An exposed β-strand poses a mixed chemical problem for a helical binder: its backbone amides and carbonyls need polar partners, while the nonpolar side chains beside them favor shelter from water. The site considered here combines such a strand with a neighboring helix and loops. It belongs to the large ribosomal subunit protein uL11 of a Candidatus Aenigmatarchaeota archaeon.

Target sequence: MPKLSFKFLVDAGKATPGPPIGTSLGPLKVNIAKIVEEINNRTKELEGMKVPVVVKVDTETKEFEVEIGTPPVSALIKRELGIEKGSGQAGEIRVGDLTMEQVKAIAKKKFGSDAEPYLKQVIGTARSMGVTVGQGPLTEEEKRKIQQAAKPGEKEEEKAGE

The starting binder, an 83-residue miniprotein: SEDEEIDEEFNEIQELANDLFFDEEDLEEVNAIILAMLKHRKNFKKYYKEMKKDVKKLAAAGNKKEFLELLKKYAEEMAKEDQ

The two are predicted to dock like this:
């Protein structure tokens, strides 16, 4: 019997039986409370991050299996720098900078290794979201440019927490 | 059995979507569409061969928007047949 595989992005350690997990799994008549408990037990050491979780359900036996993914590289970068969004602005405004030590730490977290191919993936993702590597912290002028670019074409950020 | 065949096809579609979507809102939408299809699973047998071919092509091309639109179309067609 094949298992159905539902993917969720959850706050590690803080999954709930409500939406979206409860609404997706409720029709399958599985023990949602037990699934949520397993997710929270398996993700408690990742608290503070959103993690992908795949719940596999056997529709005949109602047995389940939980697979914990690693956060995407972009989410690890956002957490490391304390930013909520990458660059989507028309200007040349970088939104942060990673040191090489931070790149290595992210690679170890995501891939289990800081070998060069994994470092290149982290750096590539950083560049695609407007984050530089090894160029030093944002200057006060760059911070002002970010504020100025937000005036007419961007709304204020509403909250952290994706 | 027929239920096993349907579940296999749904799982394949879910795996394609799980590889394509990472955002919470996209995943919620995909999951909702899959559940709508499961609600009308008797009708899925009629559509799944065409749907499988089309969604594989869209997933391979990375066409997220078209992938979702196609799933919605089939879910709606399956629901209409129960009326």

Every structure and binding outcome described here is a computational prediction, not a measurement. Each mutant is made from, and compared with, the baseline, meaning the best design up to that point. All substitutions are in the binder, which faces the target mainly with its first two helices.

## Mutant 1: positions 8, 11 and 27

The combination of tryptophan in place of Glu8, glutamine in place of Asn11 and glutamate in place of Leu27 is predicted to be strongly detrimental to binding. In the baseline, Glu8 rests against target Pro2, Asn11 hydrogen-bonds to target Ser5, and Leu27 lies against target Lys7 and Phe8. The mutant has no reliably modelled placement. A carboxylate beside Phe8 may be costly, but the three effects cannot be separated.

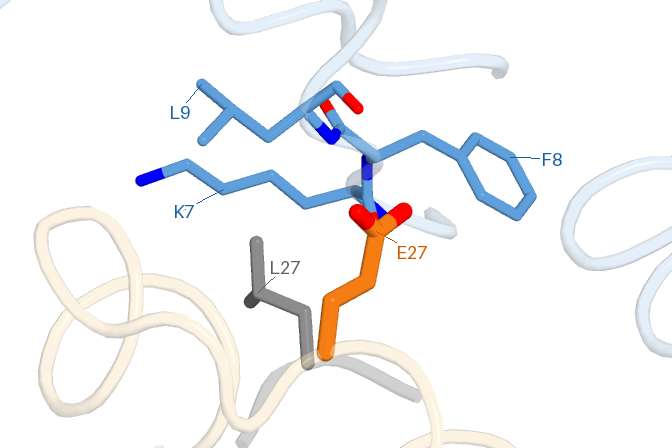
Glutamate in place of Leu27, overlaid on the baseline pose by target Lys7, Phe8 and Leu9, with the old side chain gray, the new one orange and target residues blue. Throughout, dashed lines are the polar contacts of just the one model drawn; a bond that most other predictions lack is treated as absent in the text.

## Mutant 2: positions 7, 14 and 28

Tyrosine in place of Asp7, leucine in place of Gln14 and lysine in place of Glu28 together produce predicted binding about equivalent to the baseline's. Tyr7 settles against target Pro2, Leu4 and Thr59, which aspartate only grazes. Leu14 contacts target Leu4 and Phe6 but lacks glutamine's hydrogen bond to the target Ser5 backbone. Position 28 stays against target Pro20 despite its reversed charge. Added packing may offset the lost bond, and the baseline stands.

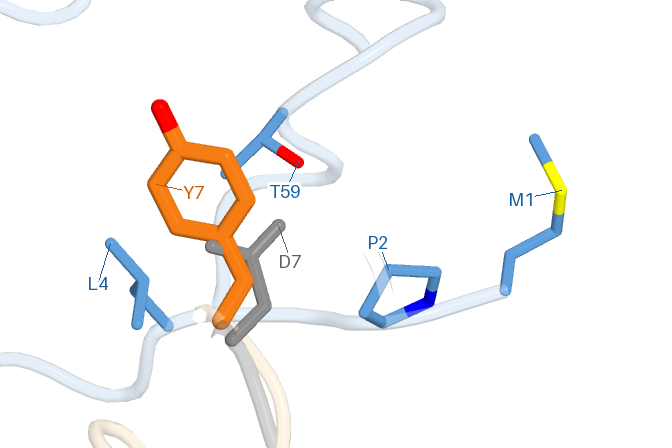
Tyrosine in place of Asp7, with target Met1, Pro2, Leu4 and Thr59.

## Mutant 3: position 49

For arginine in place of Lys49, computed binding is essentially unaltered. Neither side chain, on the second helix, keeps a steady contact with the target, and the positive charge is conserved. A new hydrogen bond from binder Asp7 to the target Met1 backbone brings no evident benefit, and lysine stays.

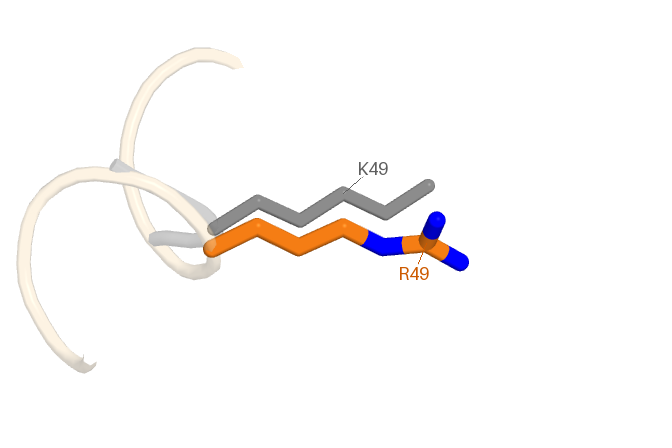
Arginine in place of Lys49, with the old binder overlaid on the new pose and no target residue near enough to draw.

## Mutant 4: position 22

When tyrosine is introduced in place of Phe22, the predicted complex is about as tight as before. In the loop between the first two helices, phenylalanine just brushes target Lys7 and Leu9, whereas tyrosine lies against Lys7. This peripheral contact apparently adds little, and it is not adopted.

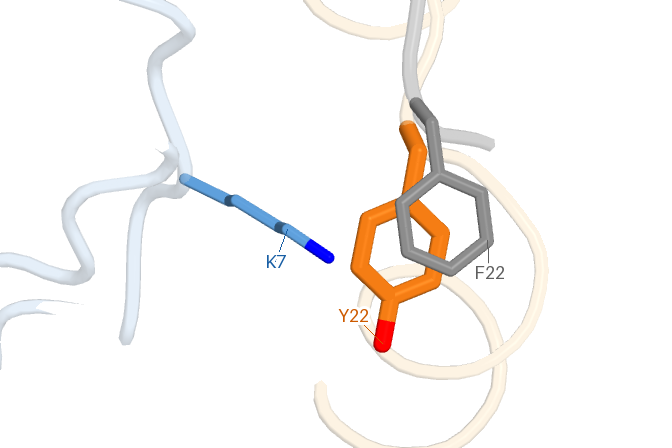
Tyrosine in place of Phe22, beside target Lys7.

## Mutant 5: positions 18, 31 and 35

With aspartate in place of both Asn18 and Asn31, and threonine in place of Leu35, the predicted interface is far poorer than the baseline's. Asn18 hydrogen-bonds to the backbone of target Ser5, and Asn31 to that of target Lys7. Leu35 covers target Phe6, Ser24 and Pro27. Aspartate lacks asparagine's side-chain hydrogen-bond donor, and threonine offers less nonpolar surface than leucine. Any of these changes could explain why no dependable arrangement emerges.

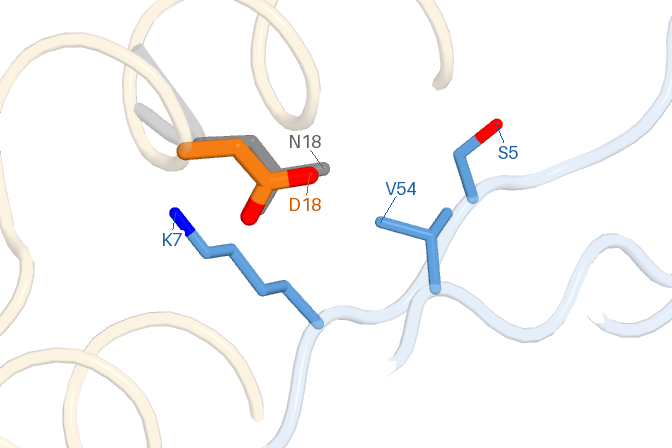
Aspartate in place of Asn18, overlaid on the baseline pose by target Ser5, Lys7 and Val54.

## Mutant 6: position 18

For binding to the target, tryptophan in place of Asn18 is predicted to be strongly detrimental. Besides bonding to target Ser5, Asn18 lies against target Lys7 and hydrogen-bonds to it through its own backbone. The mutant cannot be placed with confidence. A bulky indole probably cannot reproduce the small amide's fit against the strand.

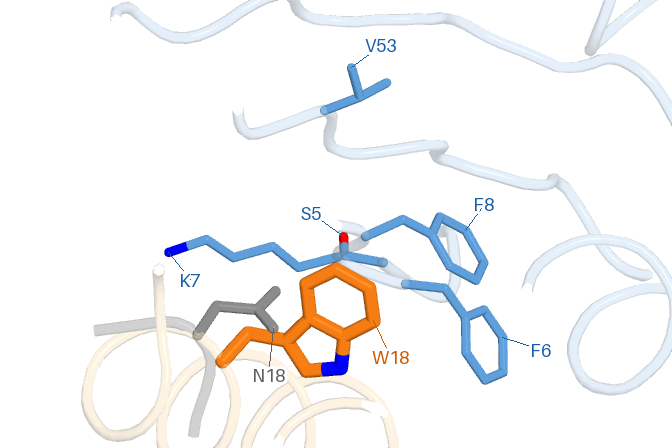
Tryptophan in place of Asn18, overlaid on the baseline pose by target Ser5, Phe6, Lys7, Phe8 and Val53.

## Mutant 7: positions 7, 8 and 31

Glutamate in place of Asp7, glutamine in place of Glu8 and valine in place of Asn31 produce much looser predicted binding than the baseline, with no settled pose. The first two are conservative changes near target Pro2. Valine cannot supply Asn31's side-chain hydrogen bond to the target Lys7 backbone, which makes it the likeliest cause, although it is not tested alone.

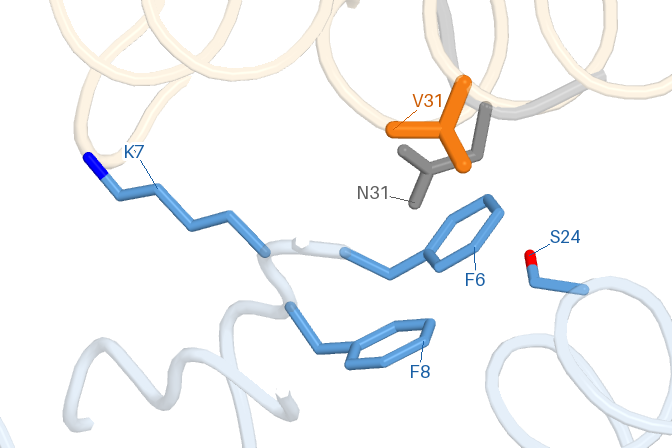
Valine in place of Asn31, overlaid on the baseline pose by target Phe6, Lys7, Phe8 and Ser24.

## Mutant 8: positions 4, 24 and 31

For serine in place of Glu4, alanine in place of Glu24 and serine in place of Asn31, computed binding is weaker. Ser4 contacts target Pro2 and removes a negative charge near target Glu60. Ala24 still touches target Leu9 but forfeits the salt bridge to target Lys50. Ser31 stays against target Phe6 without bonding to the Lys7 backbone, and binder Asn18 also loses its bond to the target Ser5 backbone. These polar losses plausibly outweigh any relief from repulsion.

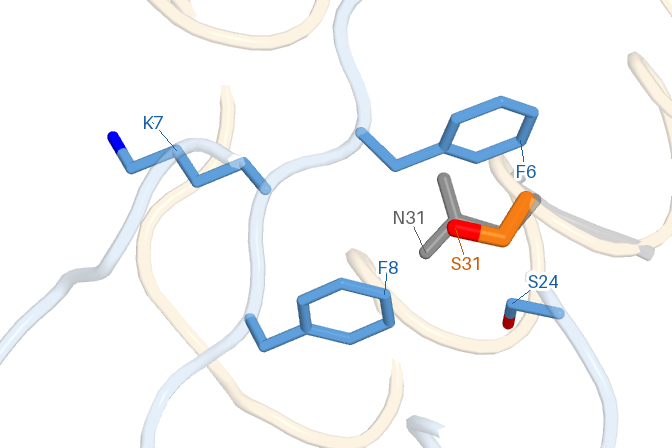
Serine in place of Asn31, with target Phe6, Lys7, Phe8 and Ser24.

## Mutant 9: position 27

When histidine is introduced in place of Leu27, the predicted complex is much weaker, and its geometry is uncertain. Leucine presents a nonpolar surface to target Phe8 and Lys7, and a polar, flat imidazole is probably a poor substitute. The same reasoning fits glutamate in mutant 1.

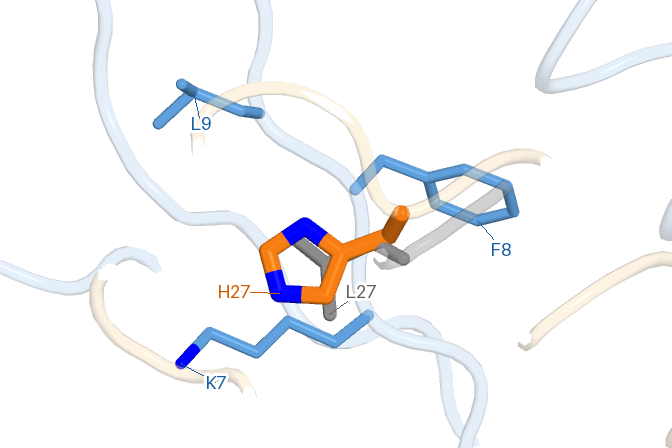
Histidine in place of Leu27, overlaid on the baseline pose by target Lys7, Phe8 and Leu9.

## Mutant 10: position 18

With leucine in place of Asn18, the predicted interface is far worse than the baseline's, and no trustworthy pose results. Leucine resembles asparagine in size and branching, but its side chain cannot hydrogen-bond to the target Ser5 backbone. Taken with the tryptophan mutant, this suggests that the amide's bonding geometry matters, beyond the space it fills.

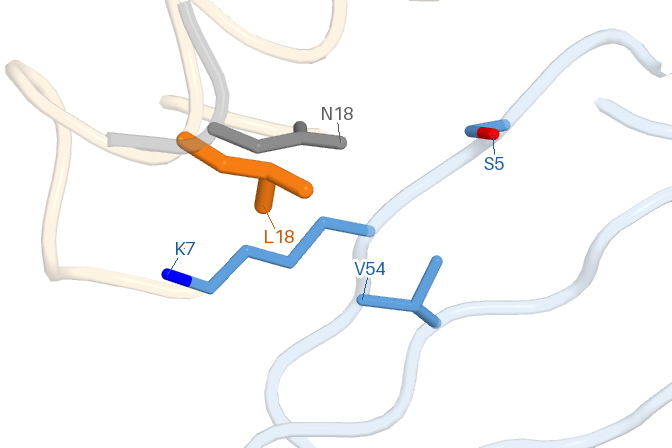
Leucine in place of Asn18, overlaid on the baseline pose by target Ser5, Lys7 and Val54.

## Mutant 11: position 64

Aspartate in place of Lys64 is predicted to be roughly neutral for binding. Lysine, on the third helix, has no lasting target contact, while aspartate forms a salt bridge with target Lys78, outside the main site. Such a pair may gain little in competition with water. The baseline is retained.

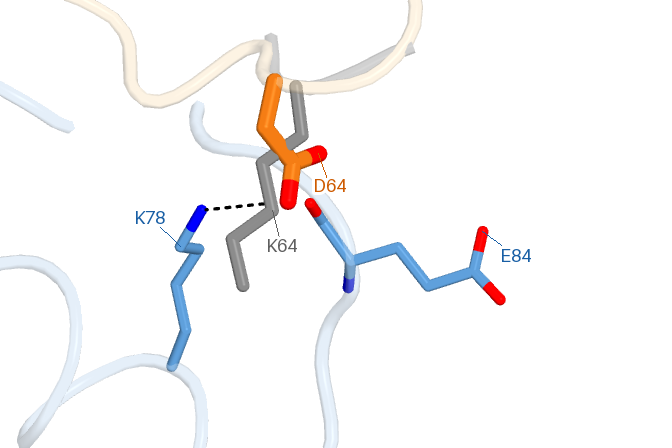
Aspartate in place of Lys64, with the old binder overlaid on the new pose, near target Lys78 and Glu84.

## Mutant 12: positions 4, 18 and 35

Aspartate in place of Glu4, methionine in place of Asn18 and alanine in place of Leu35 produce far looser predicted binding than the baseline. Asp4 keeps the negative charge that lies near target Glu60, Met18 lacks the amide that bonds to target Ser5, and Ala35 is presumably too short to span target Phe6, Ser24 and Pro27. No reliable complex is modelled, and the separate costs are unknown.

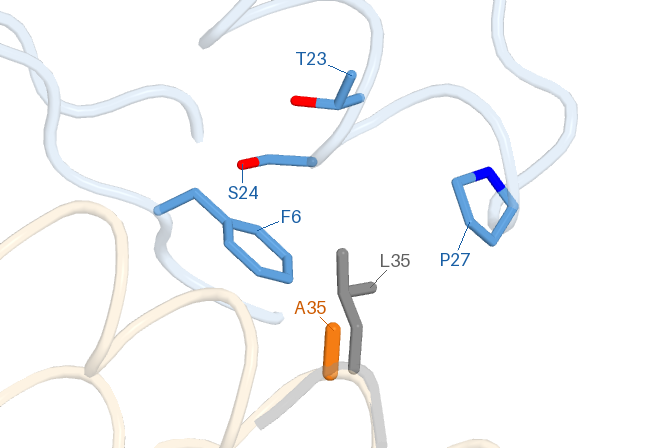
Alanine in place of Leu35, overlaid on the baseline pose by target Phe6, Thr23, Ser24 and Pro27.

## Mutant 13: positions 4, 18 and 46

For aspartate in place of Glu4, histidine in place of Asn18 and glycine in place of Lys46, computed binding is weaker, with an uncertain placement. Histidine can form hydrogen bonds, but its ring may not meet the target Ser5 backbone as asparagine does. Lys46 makes no steady target contact, though glycine could loosen the second helix, and Asp4 conserves the charge. No single cause is isolated.

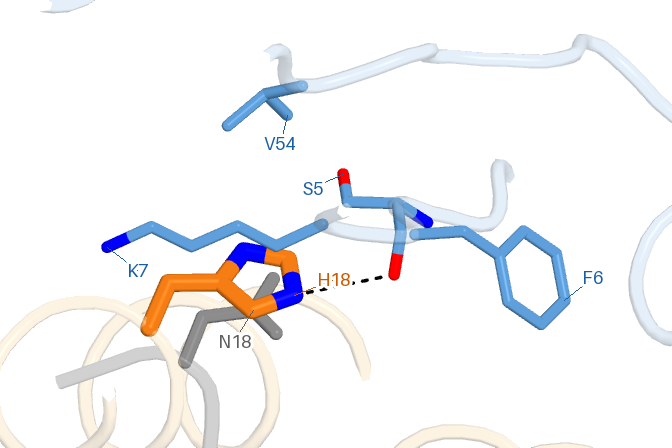
Histidine in place of Asn18, with target Ser5, Phe6, Lys7 and Val54.

## Mutant 14: position 3

When tyrosine is introduced in place of Asp3, the predicted complex is much tighter. Aspartate, near the start of the first helix, has no steady target contact, and tyrosine only grazes target Glu60. Binder Asn11 also gains a hydrogen bond to the target Lys3 backbone. Removing an acid near Glu60 may help this helix settle, but the contacts do not fully explain so large a gain. This mutant becomes the baseline.

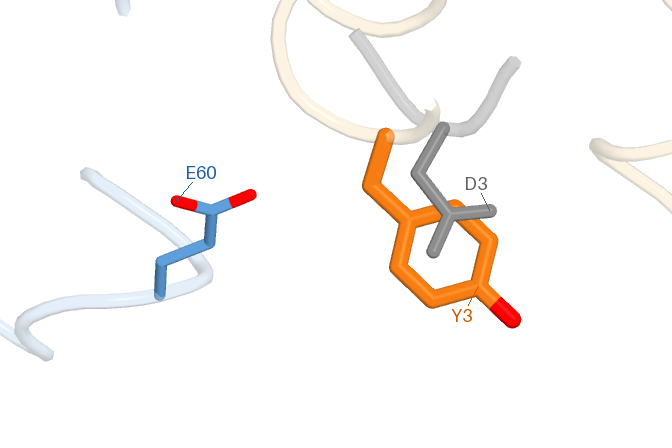
Tyrosine in place of Asp3, near target Glu60.

## Mutant 15: positions 10, 32 and 39

With leucine in place of Phe10, asparagine in place of Ala32 and phenylalanine in place of Lys39, the predicted interface is better than that of the Tyr3 baseline. Position 10 only skims target Leu4 before and after, and positions 32 and 39 have no persistent target contact. Binder Asn11 now lies against target Leu4, hinting at an indirect adjustment, but the cause is unclear. All three substitutions are carried forward.

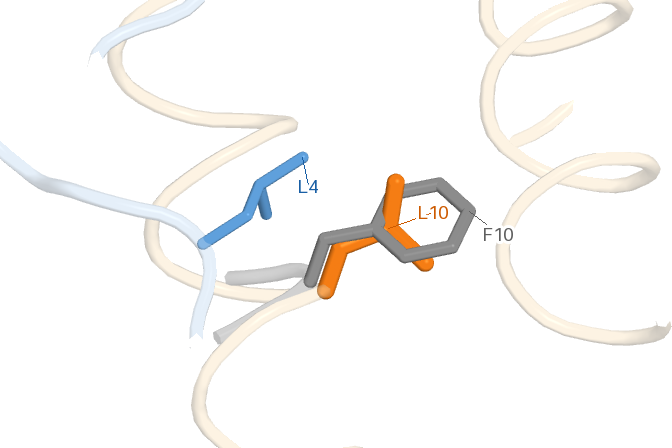
Leucine in place of Phe10, near target Leu4.

## Mutant 16: positions 11, 32 and 64

The combination of aspartate in place of Asn11, methionine in place of Asn32 and glutamate in place of Lys64 is predicted to be strongly detrimental, leaving no dependable pose. In the baseline, Asn11 contacts target Lys3 and Leu4 and hydrogen-bonds to target Ser5, including its backbone. Positions 32 and 64 have no steady target contact, so loss of the Asn11 amide is the most plausible cause, though it is not isolated. The baseline is kept.

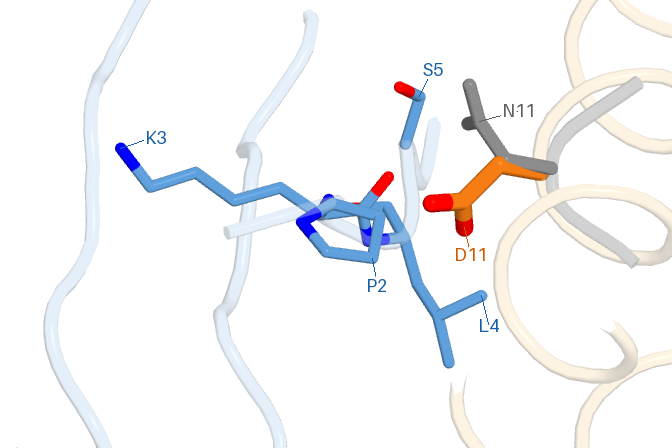
Aspartate in place of Asn11, overlaid on the baseline pose by target Pro2, Lys3, Leu4 and Ser5.

## The resulting design

The best design is mutant 15, which differs from the start by Tyr3, Leu10, Asn32 and Phe39. Its interface is confidently modelled, and its predicted binding is far better than that of the starting binder.

Final sequence: SEYEEIDEELNEIQELANDLFFDEEDLEEVNNIILAMLFHRKNFKKYYKEMKKDVKKLAAAGNKKEFLELLKKYAEEMAKEDQ

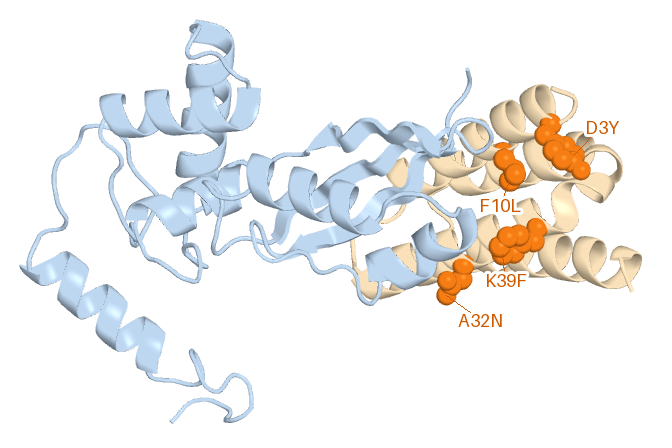
The whole final complex, with the target pale blue, the binder pale orange and the side chains that differ from the start as orange spheres.

## What the target asks of a binder

The predictions favor small, neutral amides along the target strand, with binder Asn11 and Asn18 bonding to target Ser5 and binder Asn31 to the target Lys7 backbone. The evidence is clearest for Asn18, where single substitutions fare badly. Asn11 and Asn31 are changed only in combinations, all of them unfavorable. Binder Gln14 also bonds to the strand but appears more replaceable.

Beside these amides, the models favor aliphatic side chains on the second helix, above all Leu27 against target Phe8. The final design also retains Ile34 against target Phe6, Leu35 across target Phe6, Ser24, Pro27 and Leu28, and Leu38 against target Leu4, although their individual contributions are untested. Binder Glu24 supplies a negative partner for target Lys50.

At the periphery, the predictions favor tyrosine over aspartate at binder position 3, and the combination of Leu10, Asn32 and Phe39, while other added contacts there bring little. They argue against replacing the three strand-binding asparagines, placing polar groups at position 27 and, more tentatively, shortening Leu35.